Substitutions in a nanobody designed against prephenate dehydrogenase

The starting design is a nanobody (VHH) modelled against a helical surface of prephenate dehydrogenase from Alteromonadaceae, whose sequence here may represent a single domain. None of these binders has been made or assayed, and all structures and binding outcomes are computed.

Target sequence: MSKIIEALNENLRVIYRKSVDADAALNTLQAKGKGKFDSVFVDGSGFTTRNKRFGPYVEELAGEVAQLVDADPSTLNKELPAIVKKIELLLTTLTQFKKTVS

Starting design: QVQLVESGGGLVQAGGSLRLSCAASRRLSSFATMAWFRQAPGKEREFVAKIIIMIDITTYGDSVKGRFTISRDKGKNTVYLQMDSLKPEDTAVYYCAAQREFRFSDPPGSFDYWGQGTQVTVSS

A model of the two together, with the target as the first chain:
């Protein structure tokens, strides 16, 4: 149980740092009048957030991970798959975004 | 019902060090983020440092990077600000603040709880 939470927090730490950089890059692009400014994710992502920046998605994910810290095993098993998908989606998207703007 | 109490402020010569403490009335894990802000006379309140409790990430304002360190005591409900290589420009009232919910952006208005502040004075 604590190993799972540690792994989630490790992934969230990476996501946070990459998102800070990504949103800074998006701010720079917007100031230059460059880049597309649609929502980062659309329907089907599992996120309820719709935003042109990564930060609000990290807020949603962090809130969900925080709710699992003291959750019983039944709740953890039920909620974990959706959280893992969000982590994977954010990591994949942040990595691809960095390649695009490099 | 949340109380934050700062301590450790005082008078110090330039180049010196101080360690501020912020004692919380609740477990630190009940907060998403703990932070230090400061306000010099006639200036707006300025972000100094934060620690995101869940993921243990620290972030610093540009003017204090490399000189200040935020940390926490997991056994106590206490957050610290170690201030080294102090400059007269660091003179301010230092405030401890806490967020209940994680916010990616950290303007002062996003913090739910504030301490009363502790004075730090750095003489030349």
């Amino acid at each position: 149980m604590s190993k799972i939470i540690e792994a989630l927090n490790e992934n969230l730490r990476v996501i946070y740092r990459k998102s800070v950089d990504a949103d800074a890059a998006l701010n720079t692009l917007q100031a230059k009048g460059k880049g597309k400014f649609d929502s980062v994710f659309v329907d089907g992502s599992g996120f309820t957030t719709r935003n042109k920046r990564f930060g609000p998605y990290v807020e949603e994910l962090a809130g969900e991970v925080a709710q699992l810290v003291d959750a019983d095993p039944s709740t953890l098993n039920k909620e974990l798959p959706a959280i893992v998908k969000k982590i994977e989606l954010l990591l994949t998207t942040l990595t691809q975004f960095k390649k695009t703007v490099s | 019902q949340v109380q934050l109490v700062e301590s450790g402020g005082g008078l110090v010569q330039a180049g010196g060090s101080l360690r501020l403490s912020c004692a919380a009335s609740r477990r630190l894990s009940s907060f998403a983020t703990m932070a230090w802000f400061r306000q010099a006379p006639g200036k707006e309140r300025e972000f100094v440092a934060k620690i995101i409790i869940m993921i243990d990430i620290t972030t610093y304002g540009d003017s204090v990077k490399g000189r200040f360190t935020i940390s926490r005591d997991k056994g106590k409900n206490t957050v610290y600000l170690q201030m080294d290589s102090l400059k007269p420009e660091d003179t301010a009232v230092y405030y401890c603040a806490a967020q209940r919910e994680f916010r990616f952006s950290d303007p002062p208005g996003s913090f739910d709880y504030w301490g009363q502040g502790t004075q730090v004075t750095v003489s030349s």

Residues are numbered sequentially along each chain, without an antibody numbering scheme. In the binder's CDR2, K50 hydrogen-bonds to target Y16, while I52, I55 and I57 pack around that tyrosine and M54 reaches towards target A62, V65 and A66. From CDR3, F102 and F104 lie between target Y16 and the helix bearing V58 and E59. Each mutant is made from, and compared with, the best design so far, called the reference. All substitutions are in the binder.

Mutant 1. F104V shortens a CDR3 residue that packs against target Y16, S19, V20, G55, V58 and E59, and hydrogen-bonds to E59 through its backbone. The mutant is predicted to bind far less strongly than the reference. No reliable binding arrangement emerges, probably because valine cannot span the surface covered by the ring.

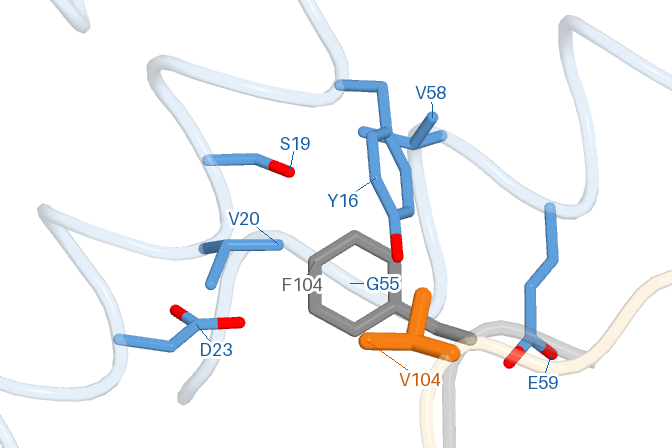
F104V beside target Y16, S19, V20, G55, V58 and E59, with the old side chain gray, the new one orange and target residues blue. Dashes in these pictures mark polar contacts in a single prediction; a bond that most other predictions lack is treated as absent in the text.

Mutant 2. I57F puts an aromatic ring in place of the CDR2 isoleucine resting on target R13 and Y16. The predicted effect on binding is negative. The binder cannot be placed with confidence, which may mean that the ring fits this position less well than a compact, branched side chain.

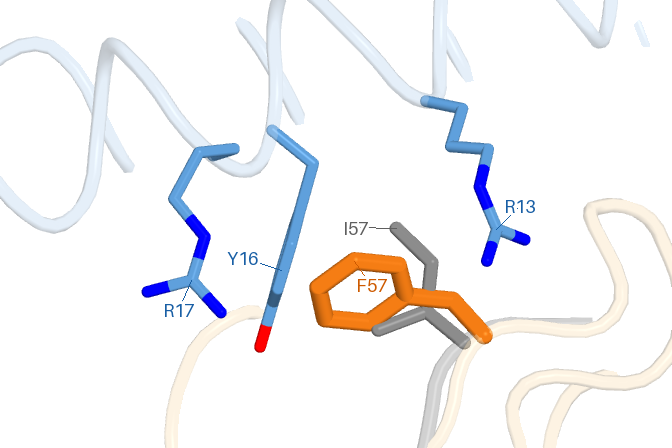
I57F with target R13, Y16 and R17.

Mutant 3. M54Q replaces the CDR2 methionine that packs against target L12, A62, V65 and A66. With glutamine in place, the binder is predicted to outbind the reference. Q54 gives up much of that packing but stays against A62, and hydrogen-bonds to target N9 and the A62 backbone. An amide of similar length plausibly suits this site because it can engage polar groups beside the hydrophobic patch. This mutant becomes the reference.

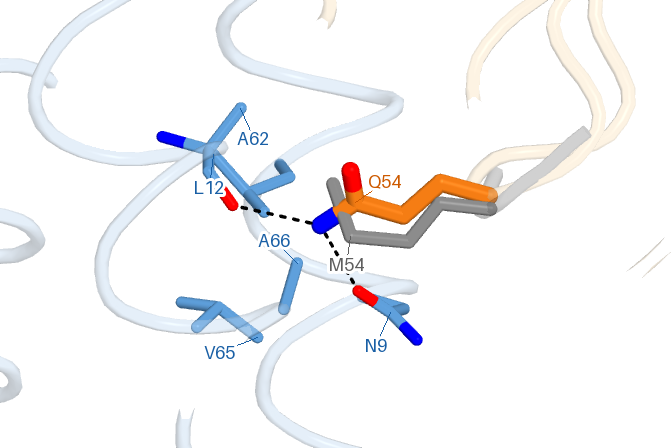
M54Q with target N9, L12, A62, V65 and A66.

Mutant 4. E101R reverses the charge of a CDR3 residue that has no persistent contact with the target. It brings essentially no shift in predicted binding. The arginine also stays clear of the target, which probably explains why the charge matters little. The reference is unchanged.

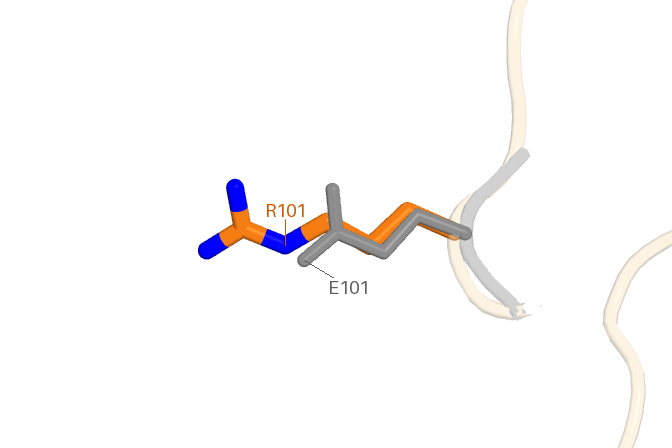
E101R, with no target residue near enough to be drawn.

Mutant 5. I57Q introduces an amide at a CDR2 position that now packs against target R13, Y16 and R17. This mutant is expected to bind much more weakly than the reference. Glutamine still meets Y16 and R17 but loses R13. Taken with I57F, this suggests that both shape and nonpolar character matter when lying against the tyrosine ring and the arginines' hydrocarbon stems.

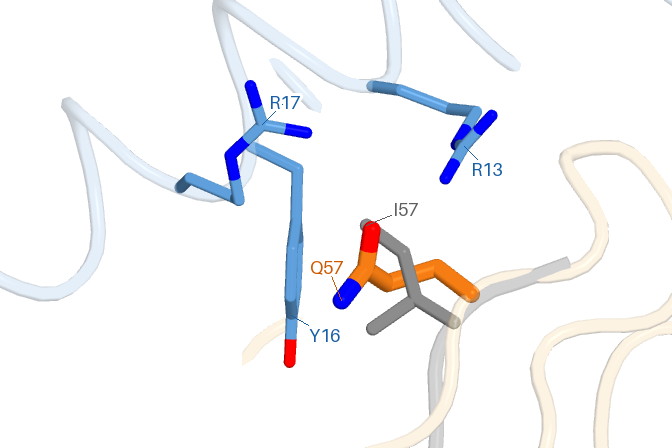
I57Q with target R13, Y16 and R17.

Mutant 6. R103T shortens and neutralizes a CDR3 arginine that only grazes target E59. The computed outlook for binding is unfavorable. Threonine likewise just brushes E59; elsewhere, binder K50 gains a hydrogen bond to target Y16 and binder F102 loses target A62. The arginine's positive charge may complement E59 even without close contact.

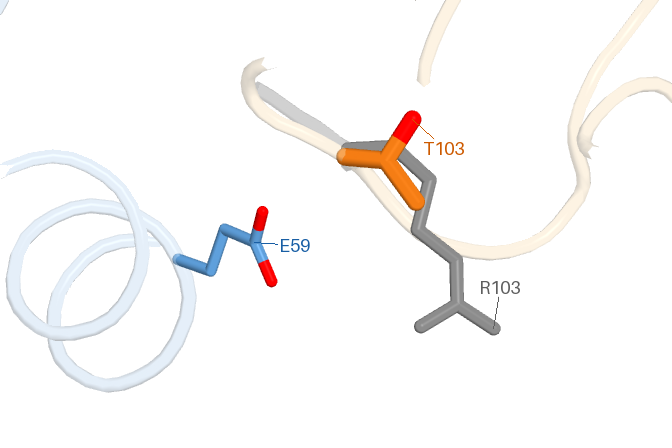
R103T with target E59.

Mutant 7. Q54L+R103S+F104L removes the CDR2 amide bonded to target N9 and A62, the CDR3 arginine near E59, and the ring packed between Y16 and E59. With these in place, the binder is predicted to fall far short of the reference. Its position on the target becomes uncertain. Lost hydrogen bonding, charge and aromatic surface could each contribute, but their effects cannot be separated.

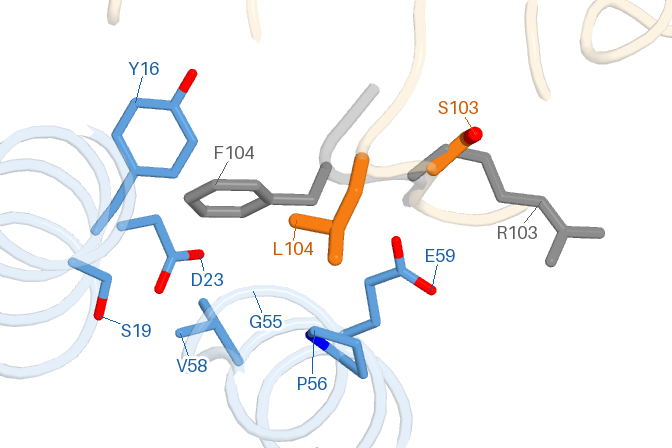
F104L and R103S, laid onto the earlier design's pose, with target Y16, S19, G55, V58 and E59.

Mutant 8. T33V+R100K+S110T makes modest changes in CDR1 (T33) and CDR3 (R100 and S110), at residues without lasting target contacts. The result is an improvement in predicted binding. The new residues also stay off the target, and binder Q54 loses its hydrogen bond to target N9, so the contacts do not explain the gain. No single substitution can be credited, and all three pass into the new reference.

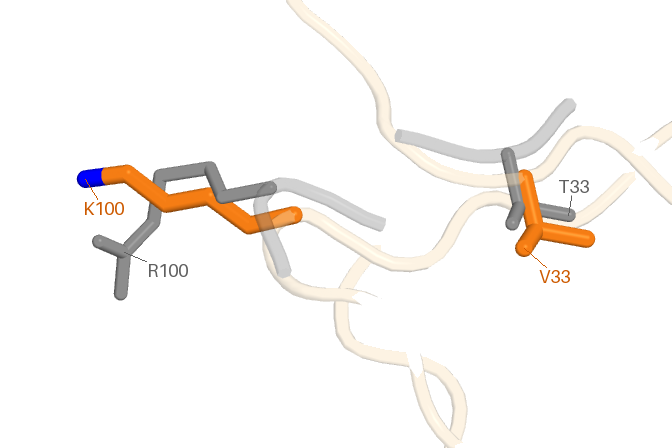
T33V and R100K, with no target residue within drawing range.

Mutant 9. F104Y adds a hydroxyl to the CDR3 ring that contacts target Y16, S19, V20, G55, V58 and E59. The mutant is predicted to bind less strongly than the reference. Tyrosine hydrogen-bonds to target S19 and D23 and to the backbone of S19 and V20, while binder Q54 and D56 gain hydrogen bonds to target N9 and R13, respectively. However, both Y104 and binder F102 lose target V58. Accommodating the hydroxyl may cost more in hydrophobic packing than the new bonds return.

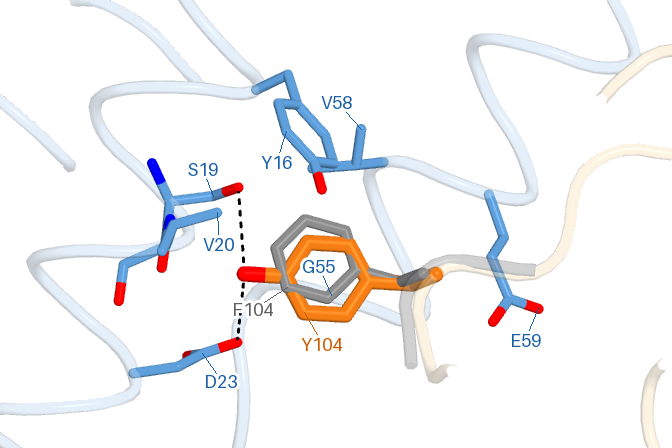
F104Y with target Y16, S19, V20, D23, V58 and E59.

Mutant 10. F104D exchanges the same ring, spanning target Y16 to E59, for a short acidic side chain. The predicted effect on binding is strongly negative. No dependable pose is found. Aspartate probably both vacates the hydrophobic site and brings a negative charge close to target D23 and E59.

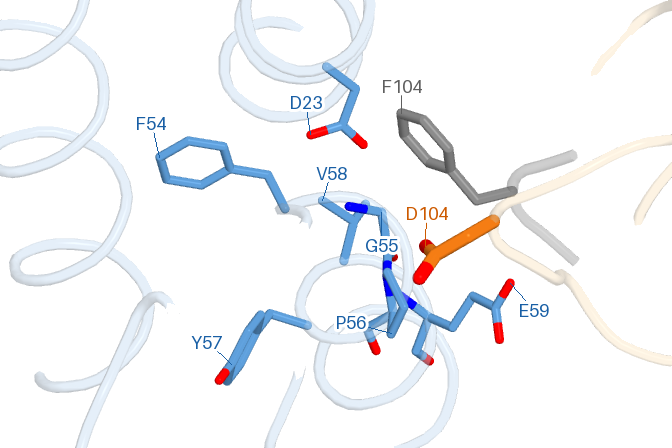
F104D, laid onto the earlier design's pose, with target D23, G55, V58 and E59.

Mutant 11. I52L moves the branch point of a CDR2 side chain packed against target Y16. With leucine in place, the binder is expected to underperform the reference. L52 still touches Y16, while binder Q54 regains its hydrogen bond to target N9 but no longer packs on A62. Isoleucine's shape may help seat the neighboring part of the loop.

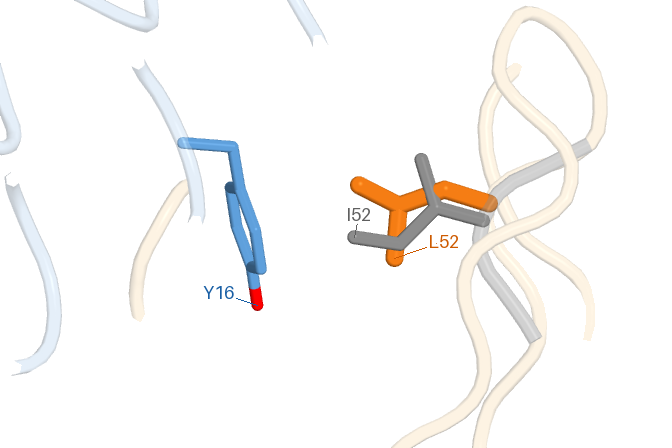
I52L with target Y16.

Mutant 12. P107A replaces a CDR3 proline that makes no sustained contact with the target. The substitution yields a gain in predicted binding. Alanine makes no such contact either, so the interface offers no explanation, although releasing proline's backbone constraint might let the loop settle more favorably. This mutant becomes the reference.

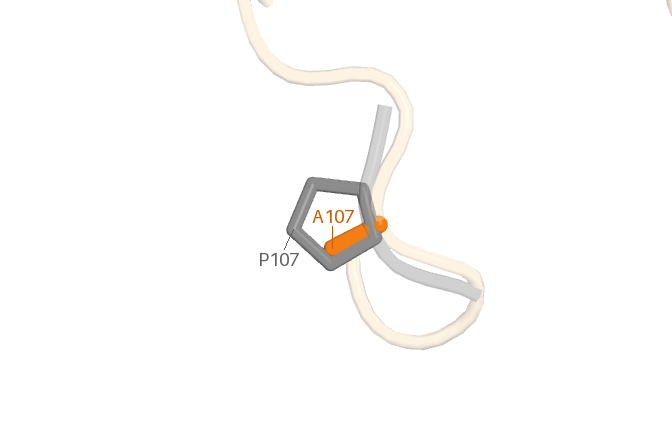
P107A, with no target residue close enough to appear.

Mutant 13. F102Y adds a hydroxyl to the CDR3 ring packed against target Y16, V58, E59 and A62. This mutant is predicted to bind far more weakly than the reference. Tyrosine keeps E59 and A62 but loses Y16 and V58. Binder T59 comes to rest against target Y16, while binder K50 loses its hydrogen bond there and Q54 its packing on A62. The hydroxyl probably fits this nonpolar site poorly and displaces the ring.

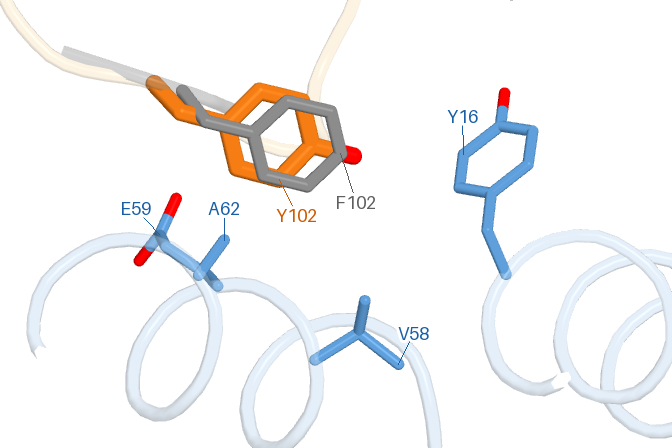
F102Y with target Y16, V58, E59 and A62.

Mutant 14. R103M replaces the CDR3 arginine at the fringe of target E59 with a long, uncharged side chain. The computed outlook for binding is negative. Methionine actually packs against E59, so closer contact alone does not help. As with R103T, loss of the positive charge is a plausible cause.

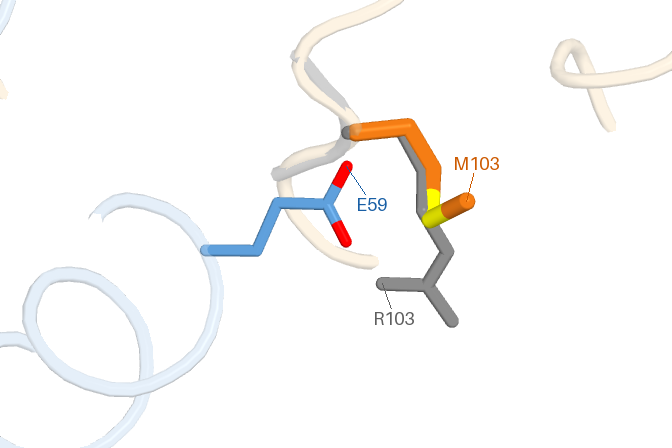
R103M with target E59.

Mutant 15. I55P alters a CDR2 residue that packs against target N9, L12 and Y16 and forms a backbone hydrogen bond to R13. With proline in place, predicted binding falls well below that of the reference. P55 retains the hydrogen bond and packs on N9 and R13, but leaves L12 and Y16. Binder Q54 also loses target A62, and I57 loses R17, suggesting that proline distorts the loop as well as removing hydrophobic reach.

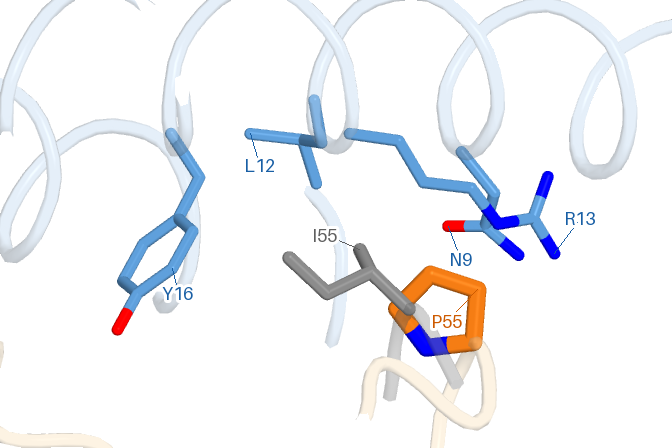
I55P with target N9, L12, R13 and Y16.

Mutant 16. I55A+F104Y+S105N trims the CDR2 isoleucine on target N9, L12 and Y16, adds a hydroxyl to the CDR3 ring beside V58, and enlarges a serine that skims E59. The combination produces a steep decline in predicted binding. The complex has no well-defined arrangement. F104Y was unfavorable alone and alanine probably removes useful packing, but the share of each substitution is unknown.

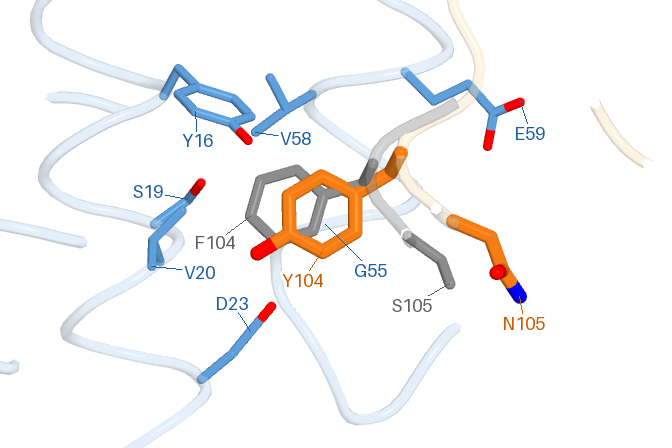
F104Y and S105N with target Y16, S19, V20, D23, V58 and E59.

Mutant 17. I52T+I55T+F102L changes two CDR2 isoleucines and a CDR3 phenylalanine, all of which pack against target Y16. The mutant is predicted to bind far less strongly than the reference. It adopts no convincing pose. Smaller or more polar side chains probably undo the hydrophobic enclosure of Y16, although none is tested separately.

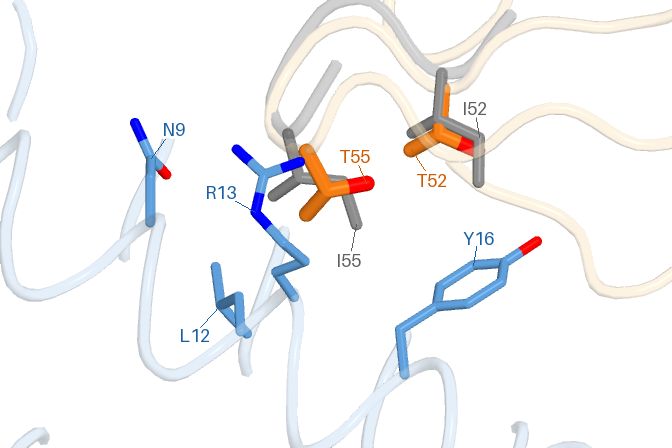
I55T and I52T with target N9, L12, R13 and Y16.

The best design is mutant 12, which carries T33V+M54Q+R100K+P107A+S110T. It is predicted to bind far better than the starting design, and its interface is modelled with confidence.

Final design: QVQLVESGGGLVQAGGSLRLSCAASRRLSSFAVMAWFRQAPGKEREFVAKIIIQIDITTYGDSVKGRFTISRDKGKNTVYLQMDSLKPEDTAVYYCAAQKEFRFSDAPGTFDYWGQGTQVTVSS

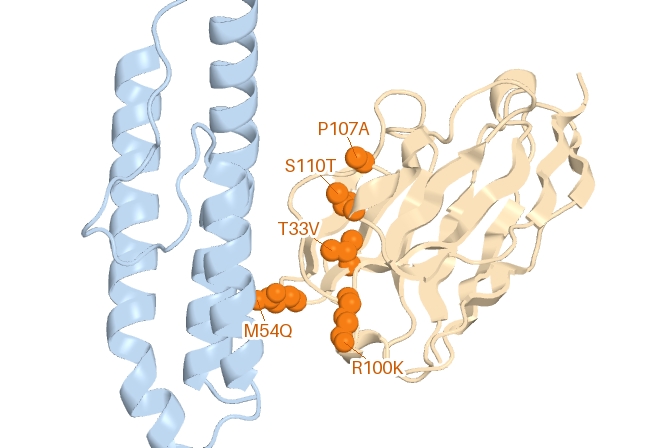
The whole final complex, with the target pale blue, the binder pale orange and side chains that differ from the start as orange spheres.

For this target, the predictions favor a binder that surrounds target Y16 with closely fitted nonpolar side chains. In CDR2, that means isoleucines at 52, 55 and 57, with K50 supplying a hydrogen bond to the tyrosine. In CDR3, it means phenylalanines at 102 and 104, bridging target Y16 to V58 and E59. Polar residues are favored at the margins: glutamine at binder position 54, between target N9 and A62, and arginine at 103, near target E59. The substitutions at 33, 100 and 110, taken together, and alanine at 107 are also favored, though they make no steady target contact. The predictions argue against shrinking, charging or hydroxylating the ring at 104, hydroxylating the ring at 102, neutralizing 103, or altering the shape or polarity of the isoleucines, even when a replacement offers additional hydrogen bonds.